Side-chain changes in a nanobody against an IrrE-like domain

The target is the IrrE N-terminal-like domain-containing protein from Aliiroseovarius pelagivivens, possibly a single domain of it.

Target sequence: MLTPSAMSHQRSKDGAFSFVEDGIFFRSVVVHELAHAVMDPVPCPFDDCIVADEYIAYAMQVMSLPPSLQKKFGERPSAGQPVSRDKLSELMLFMSPDGFAQDVWAHLKQRPDACDYIGKVAGRDILLDRERFDSD

Starting nanobody, numbered sequentially along the chain: QVQLVESGGGLVQAGGSLRLSCAASRSLSRFYLVGWYRQAPGKQRELVADIDYFGTTNYADSVKGRFTIARDNAKNTAYLQMNSLKPEDTAVYYCNARRSPYFGSELWGQGTQVTVSS

Here is the predicted structure of the unmutated complex.
Amino acid sequence: MLTPSAMSHQRSKDGAFSFVEDGIFFRSVVVHELAHAVMDPVPCPFDDCIVADEYIAYAMQVMSLPPSLQKKFGERPSAGQPVSRDKLSELMLFMSPDGFAQDVWAHLKQRPDACDYIGKVAGRDILLDRERFDSD
Amino acid sequence: QVQLVESGGGLVQAGGSLRLSCAASRSLSRFYLVGWYRQAPGKQRELVADIDYFGTTNYADSVKGRFTIARDNAKNTAYLQMNSLKPEDTAVYYCNARRSPYFGSELWGQGTQVTVSS
Repeated sequence: MLTPSAMSHQRSKDGAFSFVEDGIFFRSVVVHELAHAVMDPVPCPFDDCIVADEYIAYAMQVMSLPPSLQKKFGERPSAGQPVSRDKLSELMLFMSPDGFAQDVWAHLKQRPDACDYIGKVAGRDILLDRERFDSD
Repeated sequence: QVQLVESGGGLVQAGGSLRLSCAASRSLSRFYLVGWYRQAPGKQRELVADIDYFGTTNYADSVKGRFTIARDNAKNTAYLQMNSLKPEDTAVYYCNARRSPYFGSELWGQGTQVTVSS
């Protein structure tokens, strides 16, 4: 925990993964990192594909949890409401990483075939990112 | 992958000023957090200043009021303006950036030496 961006300092007691015991949580973080490592060499049609890559990383992270904890993760207050792709934005990710993770899981569970969807996002067949202009 | 290259270091008299630059090979405007760290001989690397996606700045107490962090999105560059420099500011200064809120998005530059003589 010596880096200034150490996310372990930000394991808040109110975060989306706060109910997960430390050992399981830290292993799930390794899965999240591995997902990024797998996606790093895949070309992106935009400057970057941060939304898609974090979608995949959070999806894989939650999937790495025991089934009972996956169910509990999905029981967040807004879990019953439809989640559209429009809520899966870079702004939401940076404003509320925990909210983004919860929206990813809810959105994924609304897909008829979650594995197929993840594969299409990873293959850049489904685009969750857009060309951004730096003037905003 | 994004590369960070620092410049602007050098030798300066106490009370003087330097401006460090961190040039990125890709857009810095889409980074969650960009910042500067420093490491003096025999000491641990410490945060100097950072600026987040929303423009919110954070400074170490030892530099507050003397240093200013900013970024120029058009030039993919972050700046650290260092005024009223003191000998204790002597260190290697490293640019750091996090592409996303998550651990593995962290990138480091190679560092630039700042030496403040009395």

The structures and binding effects here, however plausible, are computed predictions rather than measurements.

We begin with F54->I in the binder's CDR2, where the phenylalanine lies against the target's L91, F94 and M95. In a word, the predicted binding is worse. The variant has no reliable pose, so I can only suggest that isoleucine fits this hydrophobic patch less well in the starting loop arrangement.

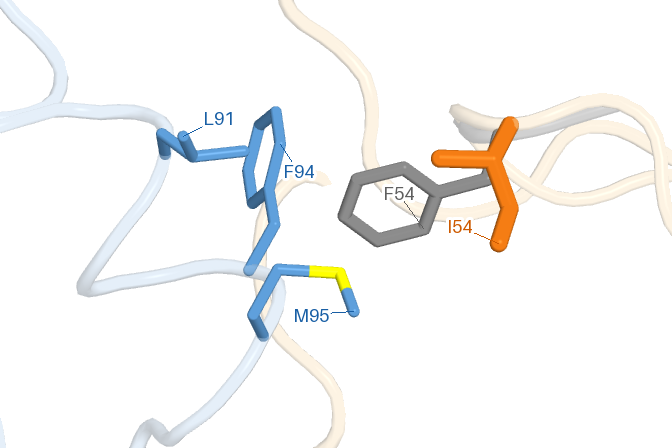
F54->I beside target L91, F94 and M95, with the old side chain in gray, the new one in orange and target residues in blue. Each close-up shows one of several predicted models, with close polar atoms joined by dashes; the text goes by what most predictions agree on, which may be fewer bonds.

The next step is E106->Q in CDR3, at a glutamate that makes no consistent contact with the target. This variant is modelled as a weaker binder than the baseline. It cannot be placed with confidence, and the contacts do not explain the loss.

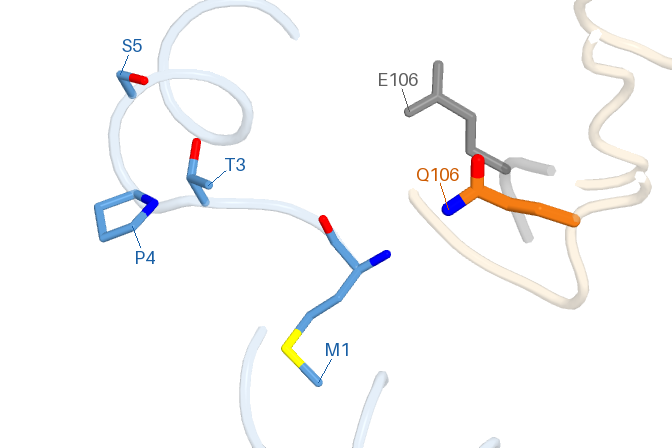
E106->Q with target M1, T3, P4 and S5.

R30->E reverses a charge in CDR1. The arginine forms salt bridges with the target's D48 and E90, and also rests against the like-charged target R132. With glutamate in place, the binder is predicted to underperform the baseline. No dependable pose emerges, but an acid facing two other acids is a likely source of repulsion.

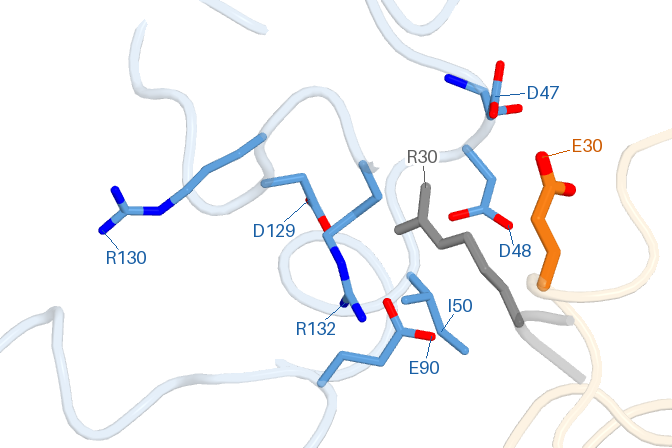
R30->E laid onto the earlier design's pose, near target D48, E90 and R132.

Y53->A trims a CDR2 tyrosine that packs against the target's F94. With alanine introduced, the computed affinity falls. The binding mode is uncertain; presumably a methyl group cannot cover the phenylalanine as a ring does.

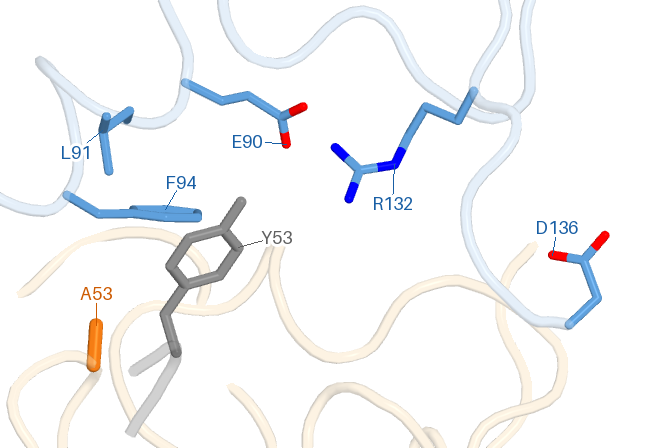
Y53->A with target E90, L91 and F94.

R99->V replaces a CDR3 arginine that pairs with the target's D48. Here the prediction is that the variant binds less well. It has no convincing pose, though valine offers neither the charge nor the reach for that salt bridge, which probably accounts for the loss.

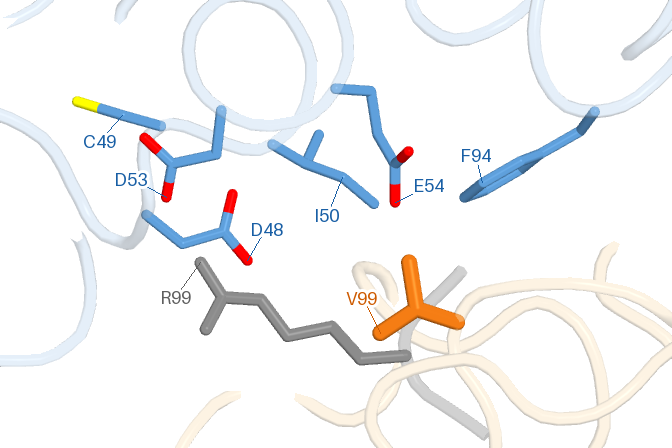
R99->V laid onto the earlier design's pose, near target D48, I50 and E54.

One residue along is S100->R. The serine sits against the target's I50 and E54 and hydrogen-bonds to the latter. The predicted result is a large improvement. The arginine makes a salt bridge with E54 and packs on both it and target H36. The pose shifts too: binder Y102 leaves target H32 for Q10 and P97, and binder F103 comes off target M7. A long, positive side chain probably suits this acidic spot better than a small hydroxyl, although the repositioning may contribute. S100->R is carried forward in the new baseline.

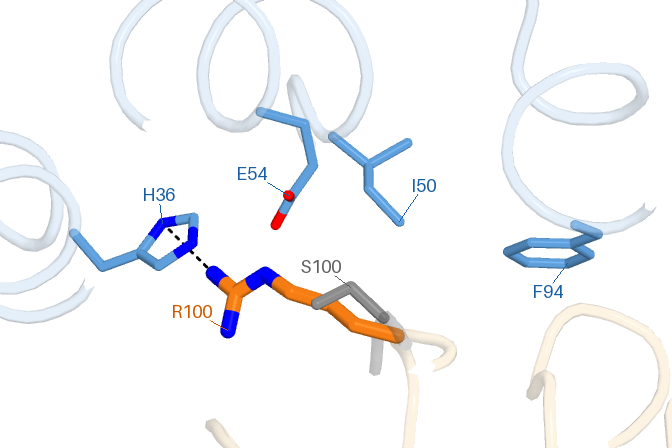
S100->R with target H36, I50, E54 and F94.

R99->K/Y102->F makes two conservative changes in CDR3. In the current baseline, R99 bridges to the target's D48 and E90 and lies along I50, while Y102 packs on target Q10 and P97 and hydrogen-bonds to D98. I would sum up the prediction as much worse. There is no trustworthy pose to inspect. Lysine keeps the charge but lacks arginine's broad guanidinium group, and phenylalanine lacks the hydroxyl, so either could be responsible.

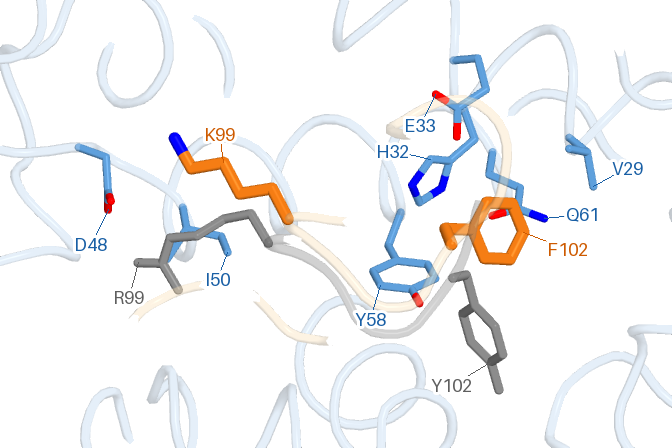
R99->K/Y102->F with target V29, H32, E33, D48, I50, Y58 and Q61.

R30->D returns to CDR1, where the arginine now pairs with the target's E90 and still lies against R132. The variant behaves in the model as a poorer binder. The pose moves, the aspartate only grazes target E90, F94 and R132, and binder R26 ends up near the like charge of R132. The short acid seems to give up both the salt bridge and the packing for little in return.

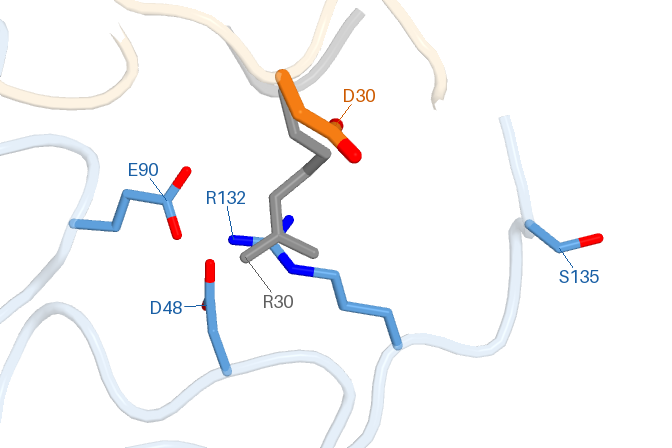
R30->D with target D48, E90, R132 and S135.

Next comes R99->V/Y102->F, replacing the arginine that contacts the target's D48, E90 and I50 and the tyrosine that contacts Q10, P97 and D98. With both in place, predicted binding is far below the baseline, and the pose is unresolved. Valine at 99 was unfavorable by itself in the starting design, so it is a reasonable suspect, but the share due to Y102->F is unknown.

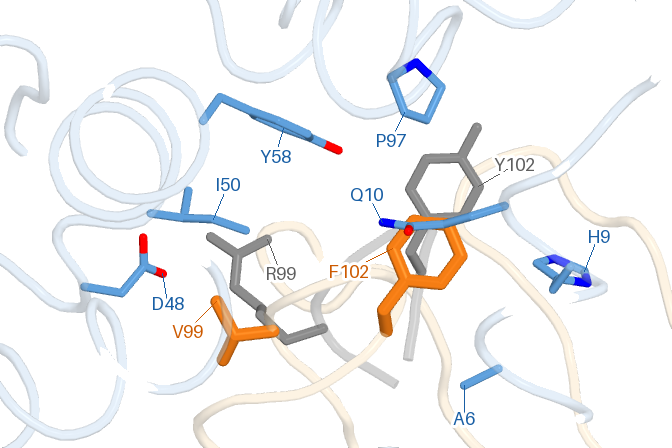
R99->V/Y102->F with target Q10, D48, I50, Y58 and P97.

R100->G/Y102->F combines the same tyrosine change with removal of the side chain that packs on the target's H36 and pairs with E54. The computed affinity drops sharply. Glycine merely brushes target I50 and F94, and the phenylalanine makes only slight contact with Y58. Losing the E54 salt bridge is a likely cause, given what arginine brought here, though the tyrosine's contacts vanish as well and the effects cannot be separated.

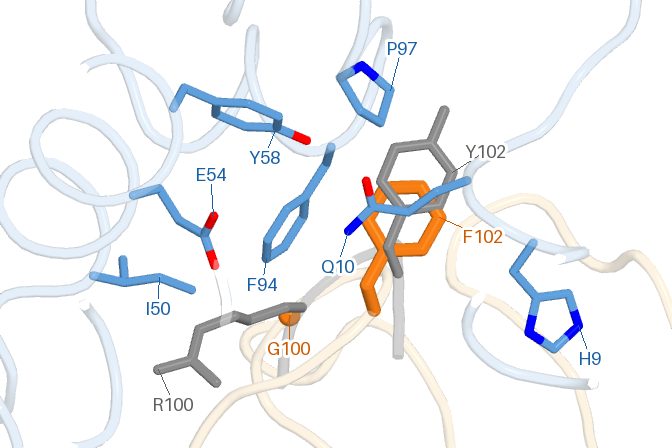
R100->G/Y102->F with target Q10, I50, E54, Y58, F94 and P97.

Y53->K puts a flexible, charged side chain where the binder's tyrosine meets the target's F94. This one is expected to bind much more weakly, and the model settles on no clear pose. Taken with the alanine result, it suggests that F94 favors a broad, uncharged partner at 53.

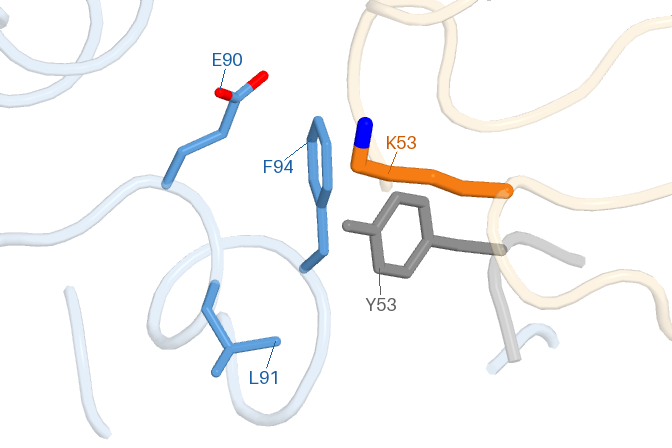
Y53->K with target E90, L91 and F94.

R30->E is now tried in the baseline carrying R100, again replacing the arginine that contacts the target's E90 and R132. The prediction amounts to a large setback, with no reliable placement. Glutamate and aspartate have both fared poorly here, which suggests that the nearby target acids outweigh any attraction to R132.

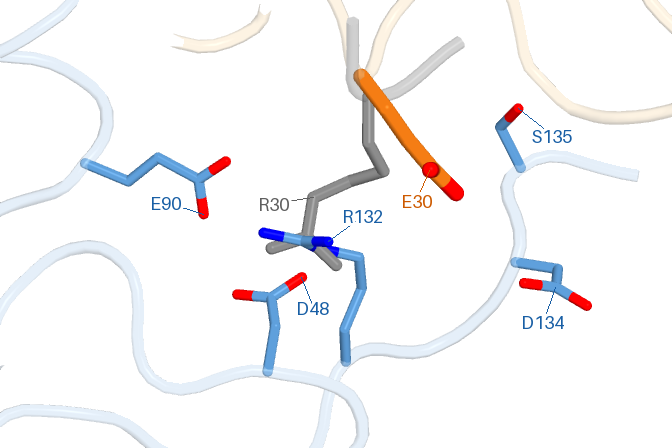
R30->E with target D48, E90, R132 and D134.

F103->E/G104->I alters adjacent CDR3 residues. F103 packs on the target's A6 and has a backbone hydrogen bond to Q10, while G104 only skims target E33. The word for this pair, as predicted, is worse. The isoleucine does pack on Q10 and E33, but the new glutamate sits near the negative charge of E33. The pose shifts, and binder R99 loses target I50 and its salt bridge to E90. Charge repulsion, added bulk at the glycine, or both may be displacing the loop.

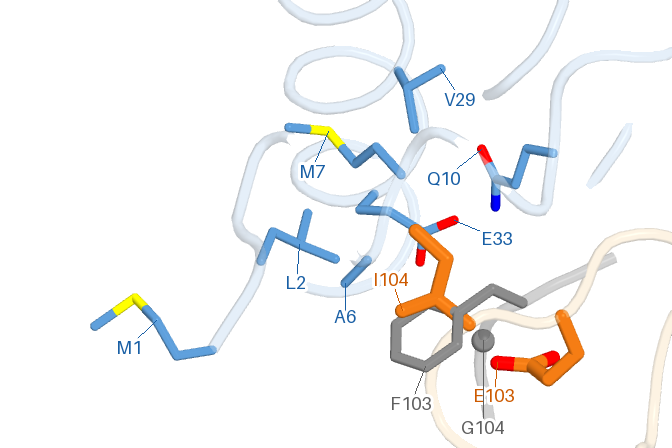
F103->E/G104->I with target A6, M7, Q10, V29 and E33.

Y102->W enlarges the binder ring that packs on the target's Q10 and P97 and hydrogen-bonds to D98. The variant comes out as a weaker predicted binder. Tryptophan keeps Q10 and picks up target R11, but gives up P97 and D98. Tyrosine's shape and hydroxyl apparently serve this site better than extra aromatic surface does.

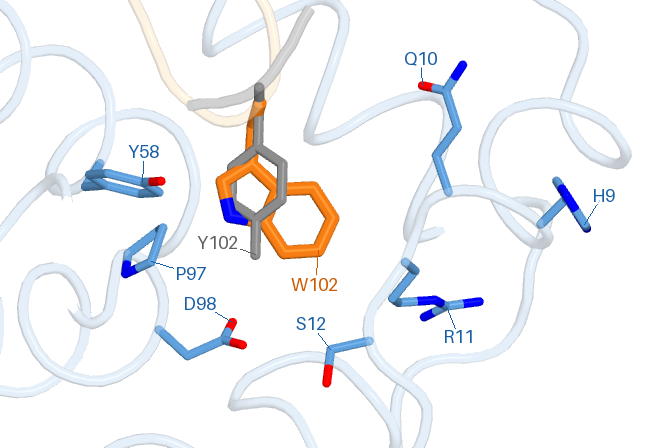
Y102->W with target Q10, R11, P97 and D98.

F54->W enlarges the CDR2 ring lying on the target's L91, F94 and M95. With tryptophan in place, the binder is predicted to trail the baseline. The indole retains F94 and M95 and adds a hydrogen bond to the F94 backbone, but loses L91. I suspect the bigger ring fits the patch awkwardly enough to outweigh the new bond.

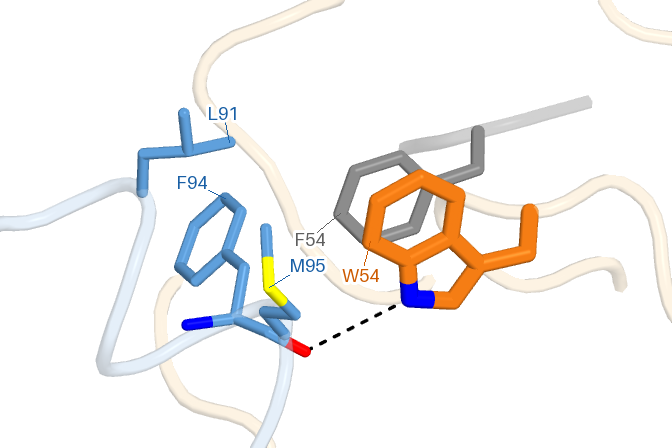
F54->W with target L91, F94 and M95.

F103->G removes the CDR3 side chain resting on the target's A6, at a residue whose backbone bonds to Q10. The computed affinity holds roughly steady. Glycine makes only glancing contact with target E33 and H36, the pose shifts, and binder R100 no longer packs on E54. The ring seems to contribute little on balance. That hints that its removal alone does not explain the F103->E/G104->I result, but F103->G is not kept.

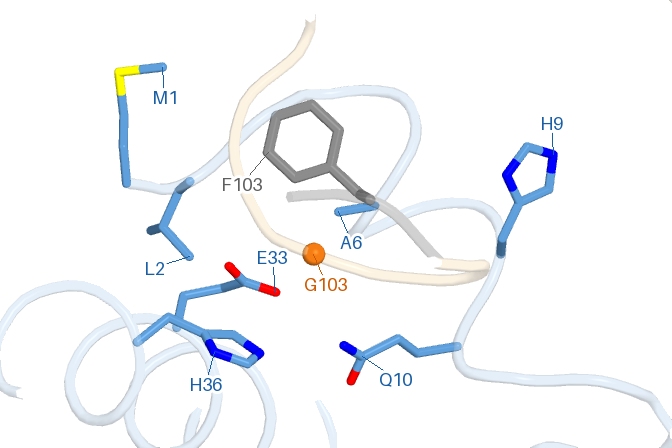
F103->G with target A6, Q10, E33 and H36.

R30->Y puts a neutral aromatic in place of the CDR1 arginine that pairs with the target's E90 and lies against R132. The prediction here is that the variant binds better. Tyrosine hydrogen-bonds to target D48 and packs on R132. Elsewhere, binder S27 gains contact with target D134, and binder R26 comes near the like-charged R132. So position 30 does not need a positive charge. A neutral ring probably suits this mixed surface because it can lie against R132 without repelling either it or the acids. R30->Y joins S100->R in the baseline.

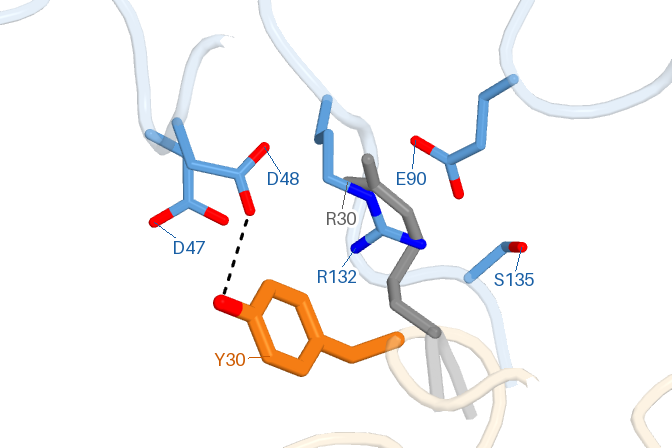
R30->Y with target D47, D48, E90 and R132.

Y32->L/F54->V swaps aromatics for smaller aliphatic residues in CDR1 and CDR2. Y32 packs on the target's F94, and F54 on L91, F94 and M95. Overall, this is a predicted improvement. Leucine contacts both F94 and target P97, while valine keeps only M95. Around them, binder Y53 gains target L91, R99 gains F94, and P101 trades target L93 for E54. Binder S27 loses target D134, and Y30 loses its hydrogen bond to D48. The smaller side chains may let their neighbors settle more closely on the hydrophobic patch. Neither change was tried alone, and isoleucine at 54 was unfavorable in the starting design, so the credit belongs to the pair. Both are kept.

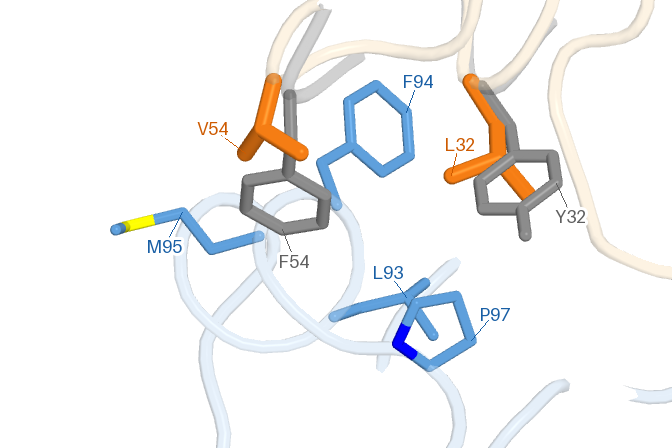
Y32->L/F54->V with target L93, F94, M95 and P97, the old binder laid onto the new pose.

The best design overall carries R30->Y/Y32->L/F54->V/S100->R. It is predicted to bind far better than the starting nanobody, and its interface is modelled with confidence.

Final sequence: QVQLVESGGGLVQAGGSLRLSCAASRSLSYFLLVGWYRQAPGKQRELVADIDYVGTTNYADSVKGRFTIARDNAKNTAYLQMNSLKPEDTAVYYCNARRRPYFGSELWGQGTQVTVSS

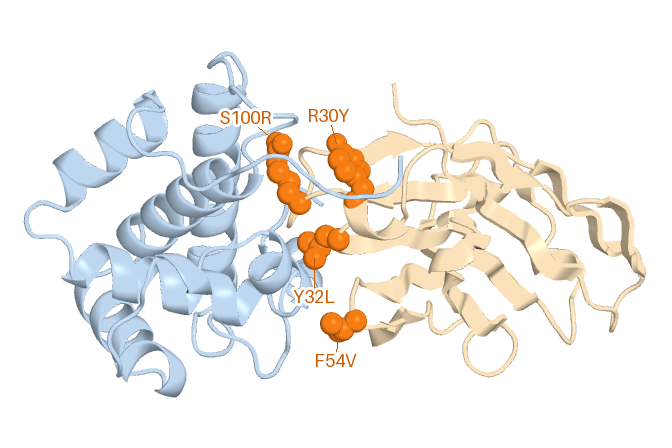
The whole final complex, with the target in pale blue, the binder in pale orange and the side chains that differ from the start as orange spheres.

What the predictions favor against this target is long, positive side chains for its acids and well-fitted nonpolar ones for the patch around F94. Arginine at binder position 100, against target H36 and E54, gives the largest gain, and arginine at 99 pairs with target D48 and E90. In the final model, binder R26 also forms salt bridges with target D47, D134 and D136, though that position was never varied. On the hydrophobic patch, the predictions favor tyrosine at 53 over target L91, F94 and M95, flanked by leucine at 32 and valine at 54 as a pair.

Tyrosine is also preferred at binder position 102, where it finally sits among target Q10, F25, V29, H32 and Q61 and hydrogen-bonds to Q61. Beside it, binder P101 packs on target E54 and Y58, and the G104 backbone bonds to target E33, while the ring at 103 appears dispensable. Position 30 does best with tyrosine, although it has no steady contact in the final model.

The predictions disfavor acids at 30, alanine or lysine at 53, tryptophan at 54 or 102, isoleucine alone at 54, and glutamine at 106. They also count against every variant that gives up the arginine at 99 or 100, and against glutamate at 103 combined with isoleucine at 104.